The target is an archaeal PaREP1/PaREP8 family protein from Thermoproteaceae, possibly a single domain of it.

Target sequence: MDIKYSREELALFASGYGVVTAIRQLAKTMASPAKCGVYISAVDMYRIAERLGIAAMPRNDRQWFFEEVMKTAFDAEKLPQLLAELRQLVKSRLEELSALTRQYPRSGRFLEWSLNRGQELLRRIDDVERAYMRFLSYKAKL

Starting nanobody, numbered sequentially along the chain: QVQLVESGGGLVQAEGSLRLSCLVSGDTGFILNMGWYRQAPGKQREFVARIVGSSDTKYADSVRGRFTISKDNSKKTLYLQMGSLQPEDTAVYYCRLLGPGSYWGQGTQVTVSS

Predicted starting complex, target first:
Amino acid sequence: MDIKYSREELALFASGYGVVTAIRQLAKTMASPAKCGVYISAVDMYRIAERLGIAAMPRNDRQWFFEEVMKTAFDAEKLPQLLAELRQLVKSRLEELSALTRQYPRSGRFLEWSLNRGQELLRRIDDVERAYMRFLSYKAKL
Amino acid sequence: QVQLVESGGGLVQAEGSLRLSCLVSGDTGFILNMGWYRQAPGKQREFVARIVGSSDTKYADSVRGRFTISKDNSKKTLYLQMGSLQPEDTAVYYCRLLGPGSYWGQGTQVTVSS
């Protein structure tokens, strides 16, 4: 390993704080229609949580609920499965948008904007996964 | 701010049992990686047990099979069930939460008489 981390950085990786930060950013993005492009409802996330056996009930706003579900999955060691389910949902919604772009060419510019934002959502999901893999690598060293 | 408060310590006879609790208060955001440490008089603080998430546990060899760590996220409380206590388990027991720094409780005294 060529990269040397400070003692504080190693403790931070092992704590899972980086994963929680990435989860918060993803939840914020998913809850913002102006930033998301692809709509993910509280019901969508609730159904994912239900399939994974994660006890979470929709309360307060969508951002809080998305964050709560993902943090609960992280605590229950089910975060990879949740991210996989979420990635598939986003990809499915992107395919629907792509079909609409072909069907309604005059609306293509707004739909292309939506497609670009959905690709950003996929990148946010990747950010959480990378943070999680780093956490796994370092938690055992404590 | 984050605060950890241990309780449940006390005097117990050898072969007895105690259950320690650690209440986490303040805006932690998330409690994931927690553990118990102990410090006997004249010794350095030593690892006892830790839990990551719901079920990823590790124990010091000296307590394996006798102590059980658990966590109740709804109550923001970490537990240590201590069984088959021996005089060498006498120490101040500390709760730890790993985060953007380490958070420690004030400690609770456990004394095991022979």

All structures and binding outcomes here are computed predictions, and none has been checked by experiment.

The first variant is F30Y+S54R, with the starting nanobody as the reference. Phe30 in the binder's CDR1 rests on target Val20, Lys71 and Phe74, while Ser54 in CDR2 hydrogen-bonds to target Asp75. The pair is predicted to destabilize the complex. No reliable binding mode emerges, so neither replacement can be blamed individually.

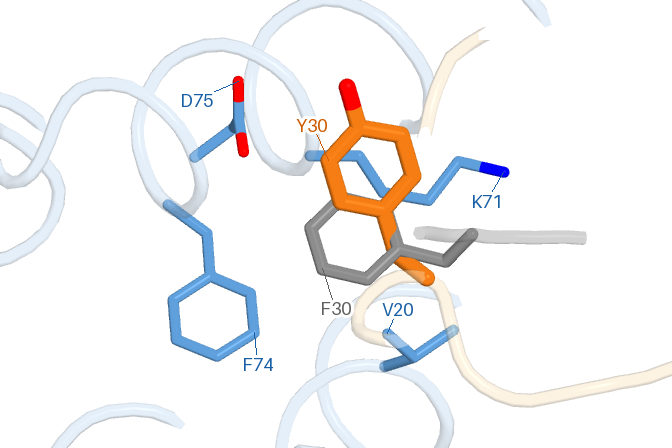
F30Y is shown beside target Val20, Lys71, Phe74 and Asp75, with the old side chain gray, the new one orange and target residues blue. Only one of the repeated predictions is pictured each time, with dashes for its possible hydrogen bonds; some don't hold up in repeat predictions, and the text doesn't count them.

In G29A+G99I+P100I, the binder's Gly29 grazes target Lys71, Gly99 in CDR3 grazes Ala11, Leu12 and Ser15, and Pro100 lies against Tyr17. The calculation disfavors this variant and cannot place it with confidence. Replacing glycine and proline alters a loop's backbone preferences, which may contribute.

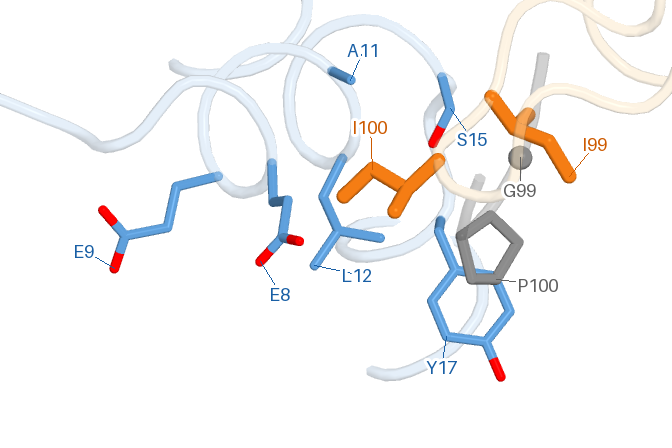
G99I+P100I is laid onto the earlier pose near target Ala11, Leu12, Ser15 and Tyr17.

G99W+P100Q changes the same CDR3 pair, the glycine that skims the target and the proline on its Tyr17. This is predicted to be advantageous and becomes the reference. Trp99 covers target Tyr17 and Val20 and makes a backbone hydrogen bond to Ser15, while Gln100 both packs against Tyr17 and hydrogen-bonds to it. The broad ring and polar amide probably use this surface more fully, outweighing a lost hydrogen bond between binder Ser54 and target Asp75.

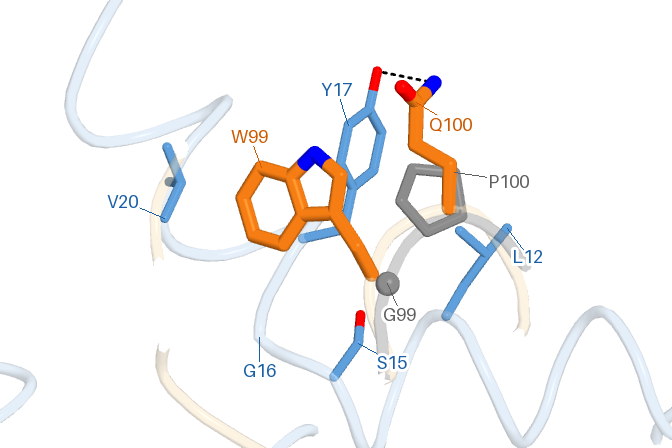
G99W+P100Q is shown with target Ser15, Gly16, Tyr17 and Val20.

L32F+G53S replaces the binder's Leu32, which sits on target Phe74 and Phe135, and Gly53, which brushes Asp75. The result is a poorer predicted binder. Phe32 additionally reaches target Ser15 and Gly16, and Ser53 hydrogen-bonds to Glu77. However, binder Phe30 leaves target Phe74, and binder Asn73 loses its hydrogen bond to Asp75. The new contacts may come at the expense of their neighbors.

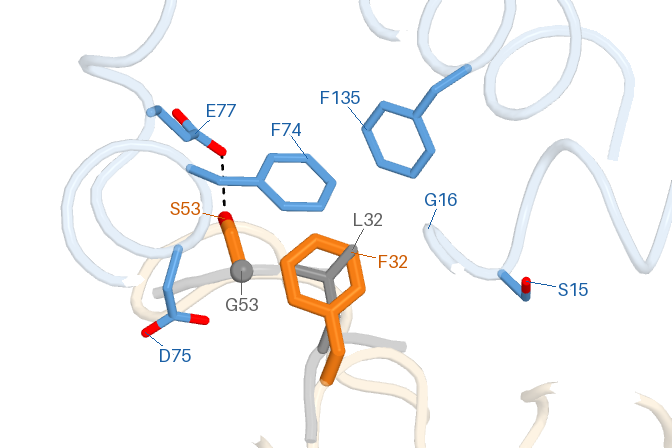
L32F+G53S is shown with target Ser15, Phe74, Glu77 and Phe135.

R50Y+D56R+L98R involves three binder residues: Arg50 barely reaches target Lys139, Asp56 forms a salt bridge with that lysine, and Leu98 packs on Ala11, Ala14 and Ser15. The variant is predicted to be severely damaging, with no dependable pose. Reversing the charge opposite Lys139 and putting a charge on a largely nonpolar patch are both plausible causes.

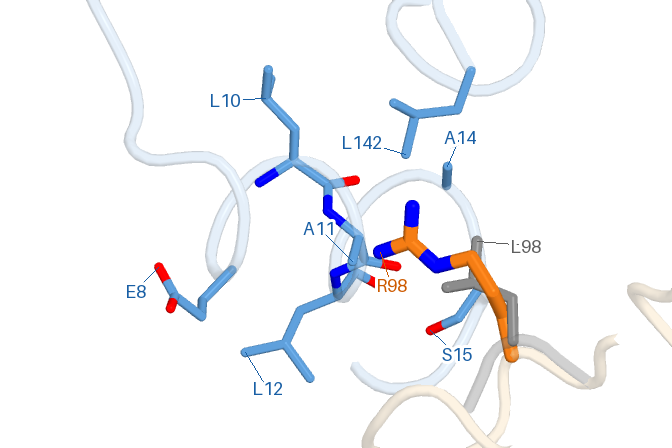
L98R is laid onto the earlier pose near target Ala11, Leu12, Ala14 and Ser15.

Next comes F30Y+S54R+L98H. The binder's Phe30 touches target Val20, Lys71, Phe74 and Asp75, Ser54 bonds to the Asp75 backbone, and Leu98 lies on Ala11, Ala14 and Ser15. The calculation strongly disfavors the combination and finds no convincing placement. Histidine may be too polar for the leucine's site, though its effect is not isolated.

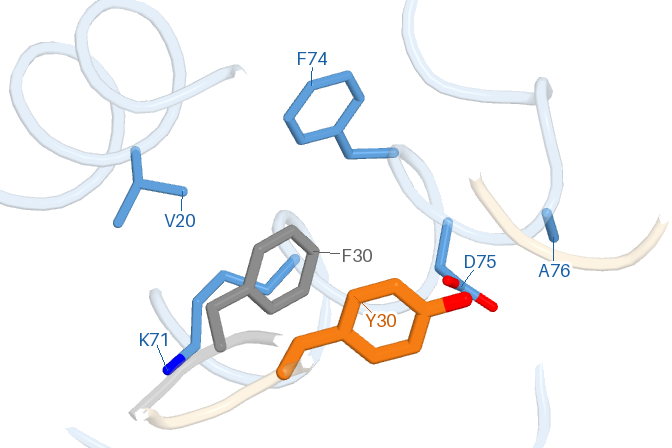
F30Y is laid onto the earlier pose beside target Val20, Lys71, Phe74 and Asp75.

L32G+V52D alters binder Leu32 and Val52, which both contact target Phe135, with the leucine also touching Phe74. It is predicted to destabilize the complex greatly, and the binding geometry becomes uncertain. Glycine removes a nonpolar side chain and aspartate brings a charge to an aromatic surface, so hydrophobic packing probably suffers.

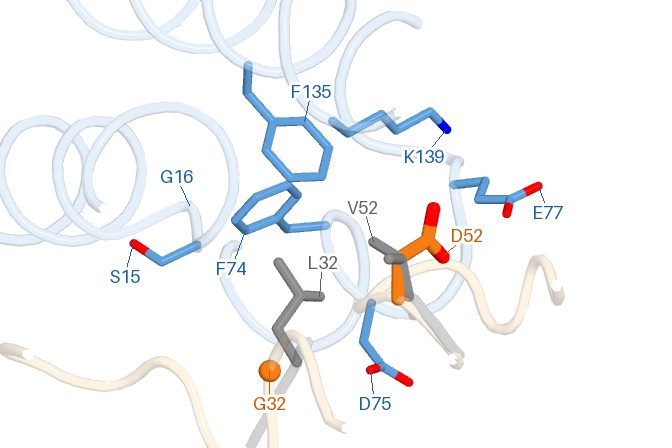
L32G+V52D is laid onto the earlier pose near target Phe74 and Phe135.

F30Y+L32V+G53T acts on the same region, where binder Phe30 and Leu32 share target Phe74 and Gly53 skims Asp75. This variant is a better predicted binder and takes over as the reference. Tyr30 packs on target Lys71 and Asp75, and Val32 keeps Phe74 and Phe135 while adding Ser15. Thr53 hydrogen-bonds to Glu77 and packs on Asp75, Glu77 and Phe135. Threonine's hydroxyl and methyl seem suited to this border between acidic and aromatic residues, but the three replacements share the credit.

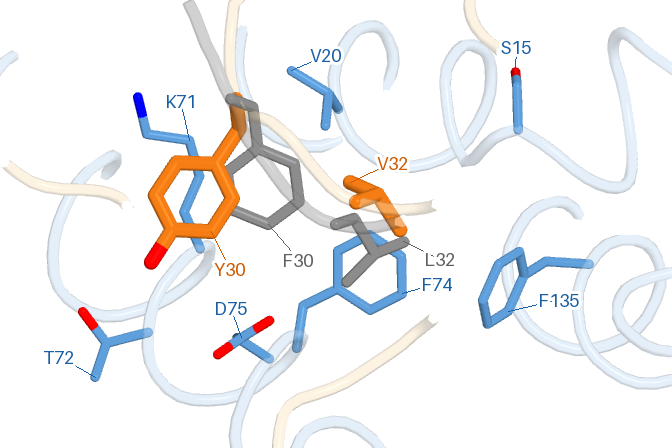
F30Y+L32V is shown with target Ser15, Lys71, Phe74, Asp75 and Phe135.

In Y30F+V32F+R96K, the binder's Tyr30 starts on target Lys71 and Asp75, Val32 on Ser15, Phe74 and Phe135, and Arg96 just within reach of Leu142. The changes are predicted to be tolerated, with no clear gain, and the reference stays. Phe30 adds target Glu68, Phe32 contacts Val20, Phe74 and Asp75, and Lys96 has no lasting partner. Binder CDR2 loses some contacts, so gains and losses may cancel.

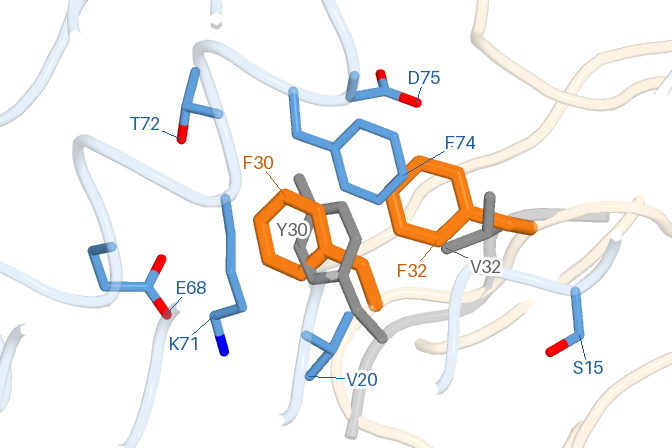
Y30F+V32F is shown with target Val20, Glu68, Lys71, Phe74 and Asp75.

G29D+S54L+D56E replaces binder Gly29, loosely near target Arg24 and Lys71, Ser54, bonded to the Asp75 backbone, and Asp56, paired with Lys139. Predicted binding is far poorer, and no trustworthy pose is found. Glutamate preserves the charge at 56, so charge alone offers no explanation.

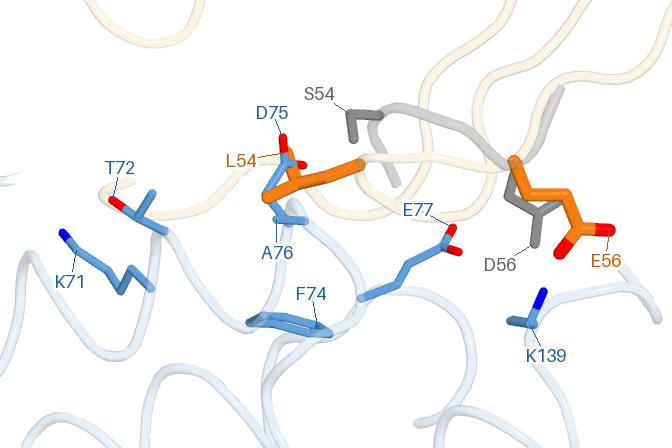
S54L+D56E is laid onto the earlier pose near target Asp75, Glu77 and Lys139.

W99Q+Q100P changes binder Trp99, which spans target Ser15, Tyr17 and Val20, and Gln100, which hydrogen-bonds to Tyr17. The pair is predicted to be damaging. The nanobody shifts, leaving Gln99 on target Tyr17 and Pro100 on Phe13 and Ala14, while binder Asn33 loses its bond to the Ala14 backbone. The original pair likely helps hold the binder in register.

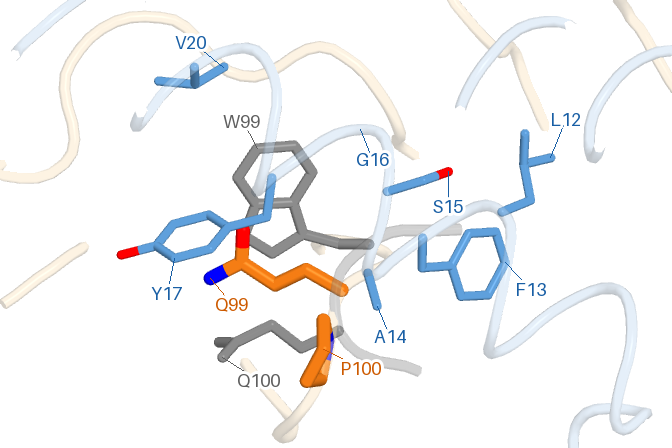
W99Q+Q100P is shown with target Phe13, Ala14, Ser15, Tyr17 and Val20.

V32F+W99R replaces the binder's valine on target Ser15, Phe74 and Phe135 and its tryptophan on Tyr17 and Val20. This is strongly disfavored by the calculation. The pose moves again: Phe32 reaches target Phe13, Gly16 and Tyr17, Arg99 retains only Tyr17, and CDR2 gives up contacts with Asp75, Glu77 and Lys139. Since Phe32 appears in a tolerated variant, losing the tryptophan is the likelier cause.

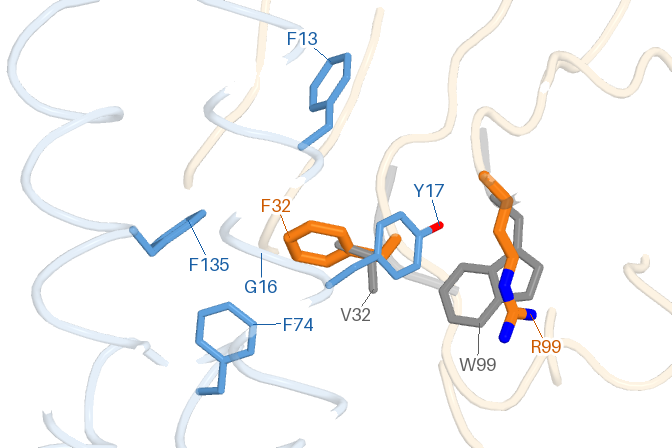
V32F+W99R is shown with the old binder laid onto the new pose, near target Phe13, Gly16, Tyr17 and Phe74.

L98F changes only the CDR3 leucine lying on target Ala11, Ala14 and Ser15. It is predicted to stabilize the complex substantially and is carried forward as the reference. Phe98 packs on target Ala11, Leu12 and Ser15. Nearby, binder Asn33 gains a hydrogen bond to the Ala11 backbone and Val32 reaches Gly16. The small side chains on this helix probably let a flat ring settle close. The gain comes despite binder Lys58 approaching the like-charged target Arg7.

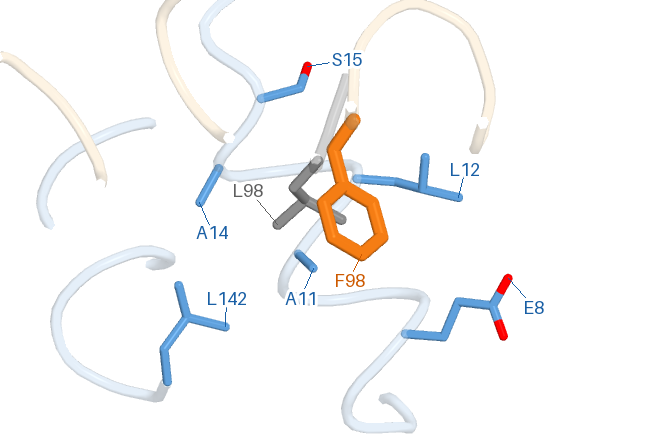
L98F is shown with target Ala11, Leu12, Ala14 and Ser15.

In I31T+S54Y, both binder residues face target Asp75, Ile31 only lightly and Ser54 through packing and several hydrogen bonds. The variant is a much poorer predicted binder. Thr31 makes no steady contact, and Tyr54 keeps the bonds made by its own backbone but lacks serine's side-chain bond. These modest differences do not explain so large a drop.

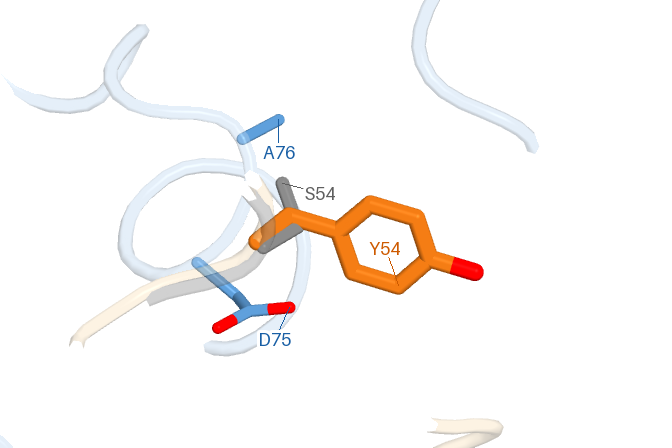
S54Y is shown beside target Asp75 and Ala76.

G29E+V52I+S54R replaces binder Gly29, whose backbone bonds to target Lys71, Val52, which packs on Phe135 and Lys139, and Ser54 at Asp75. The calculation favors it, making it the new reference. Glu29 forms a salt bridge with target Arg24, as binder Asp27 gives one up. Ile52 keeps valine's partners, and Arg54 retains the backbone bonds to Asp75 while extending to Ala76. Binder Tyr30 gains packing on target Val20 and a hydrogen bond to the Lys71 backbone. Tyr30 and Arg54 were disfavored together earlier, so their value apparently depends on the surrounding residues.

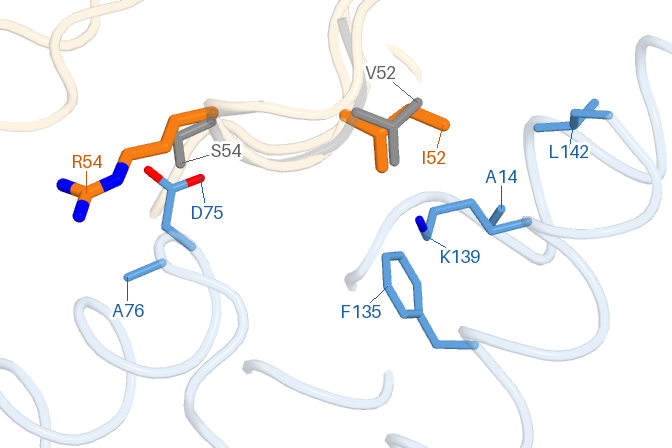
V52I+S54R is shown with target Asp75, Ala76, Phe135 and Lys139.

T53K+R54Y+D56K alters CDR2, where binder Thr53 bonds to target Glu77, Arg54 lies along Asp75 and Ala76, and Asp56 pairs with Lys139. It is predicted to be highly damaging, and the nanobody cannot be positioned reliably. Lys56 would trade attraction to Lys139 for repulsion, and Lys53 may not fit the threonine's site.

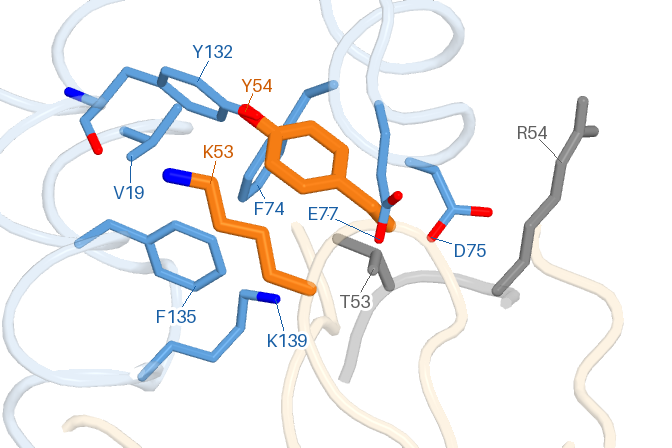
T53K+R54Y is laid onto the earlier pose near target Asp75, Glu77 and Phe135.

Y30I+I52D+R54W replaces binder Tyr30 on target Val20, Lys71 and Asp75, Ile52 on Phe135 and Lys139, and Arg54 on Asp75 and Ala76. The variant is predicted to destabilize the complex severely, with no credible pose. Isoleucine cannot make tyrosine's hydrogen bond and aspartate again faces Phe135, although the individual costs are unknown.

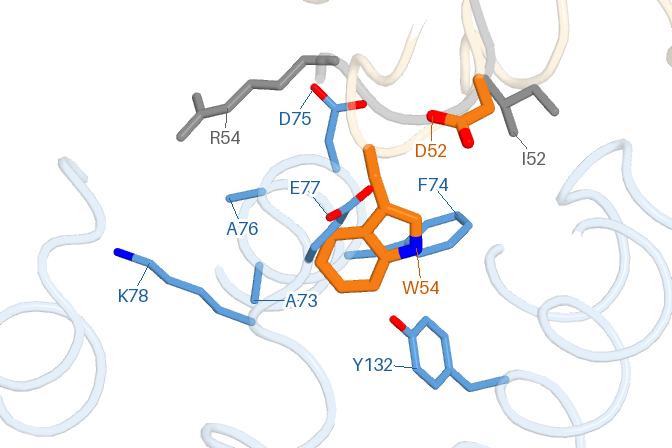
I52D+R54W is laid onto the earlier pose near target Phe74, Asp75, Ala76 and Glu77.

The best design overall carries G29E+F30Y+L32V+V52I+G53T+S54R+L98F+G99W+P100Q. It is a far better predicted binder than the starting nanobody, and its interface is modelled with confidence.

Final sequence: QVQLVESGGGLVQAEGSLRLSCLVSGDTEYIVNMGWYRQAPGKQREFVARIITRSDTKYADSVRGRFTISKDNSKKTLYLQMGSLQPEDTAVYYCRLFWQGSYWGQGTQVTVSS

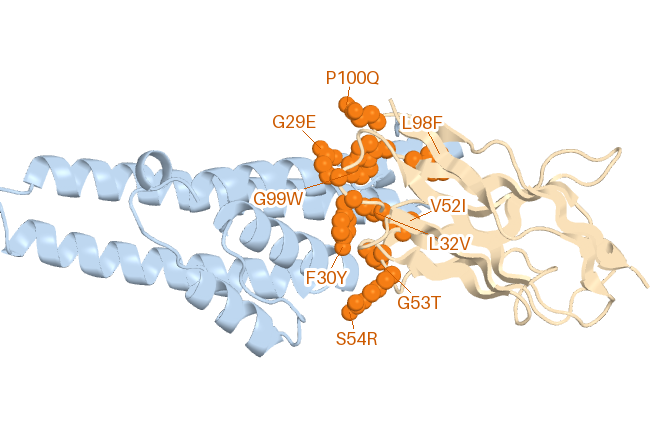
The final complex is shown with the target pale blue, the binder pale orange and side chains that differ from the start as orange spheres.

Against this target, the predictions favor aromatic CDR3 residues on the helical surface from Ala11 to Val20. Phenylalanine at binder position 98, over target Ala11 and Leu12, is the only gain traced to a single replacement. Tryptophan at 99 and glutamine at 100 together engage target Tyr17, while binder Asn33 bonds to the nearby target backbone.

In CDR1 and CDR2, the predictions favor an aromatic residue at 30 against target Lys71, compact nonpolar residues at 32 and 52 against Phe74 and Phe135, and threonine at 53 beside Glu77. Position 54 bonds to target Asp75 through its backbone and can carry serine or, in a suitable setting, arginine. Salt bridges complete the modelled interface: binder Glu29, Asp56, Lys71 and Arg96 pair with target Arg24, Lys139, Asp75 and Glu8, respectively.

The calculation disfavors variants that give up Trp99, put arginine or histidine at 98, place glycine at 32 or aspartate at 52, install leucine or an aromatic ring at 54, or replace Asp56. Each of these was tested alongside other changes, so they are cautions about combinations whose individual effects remain uncertain.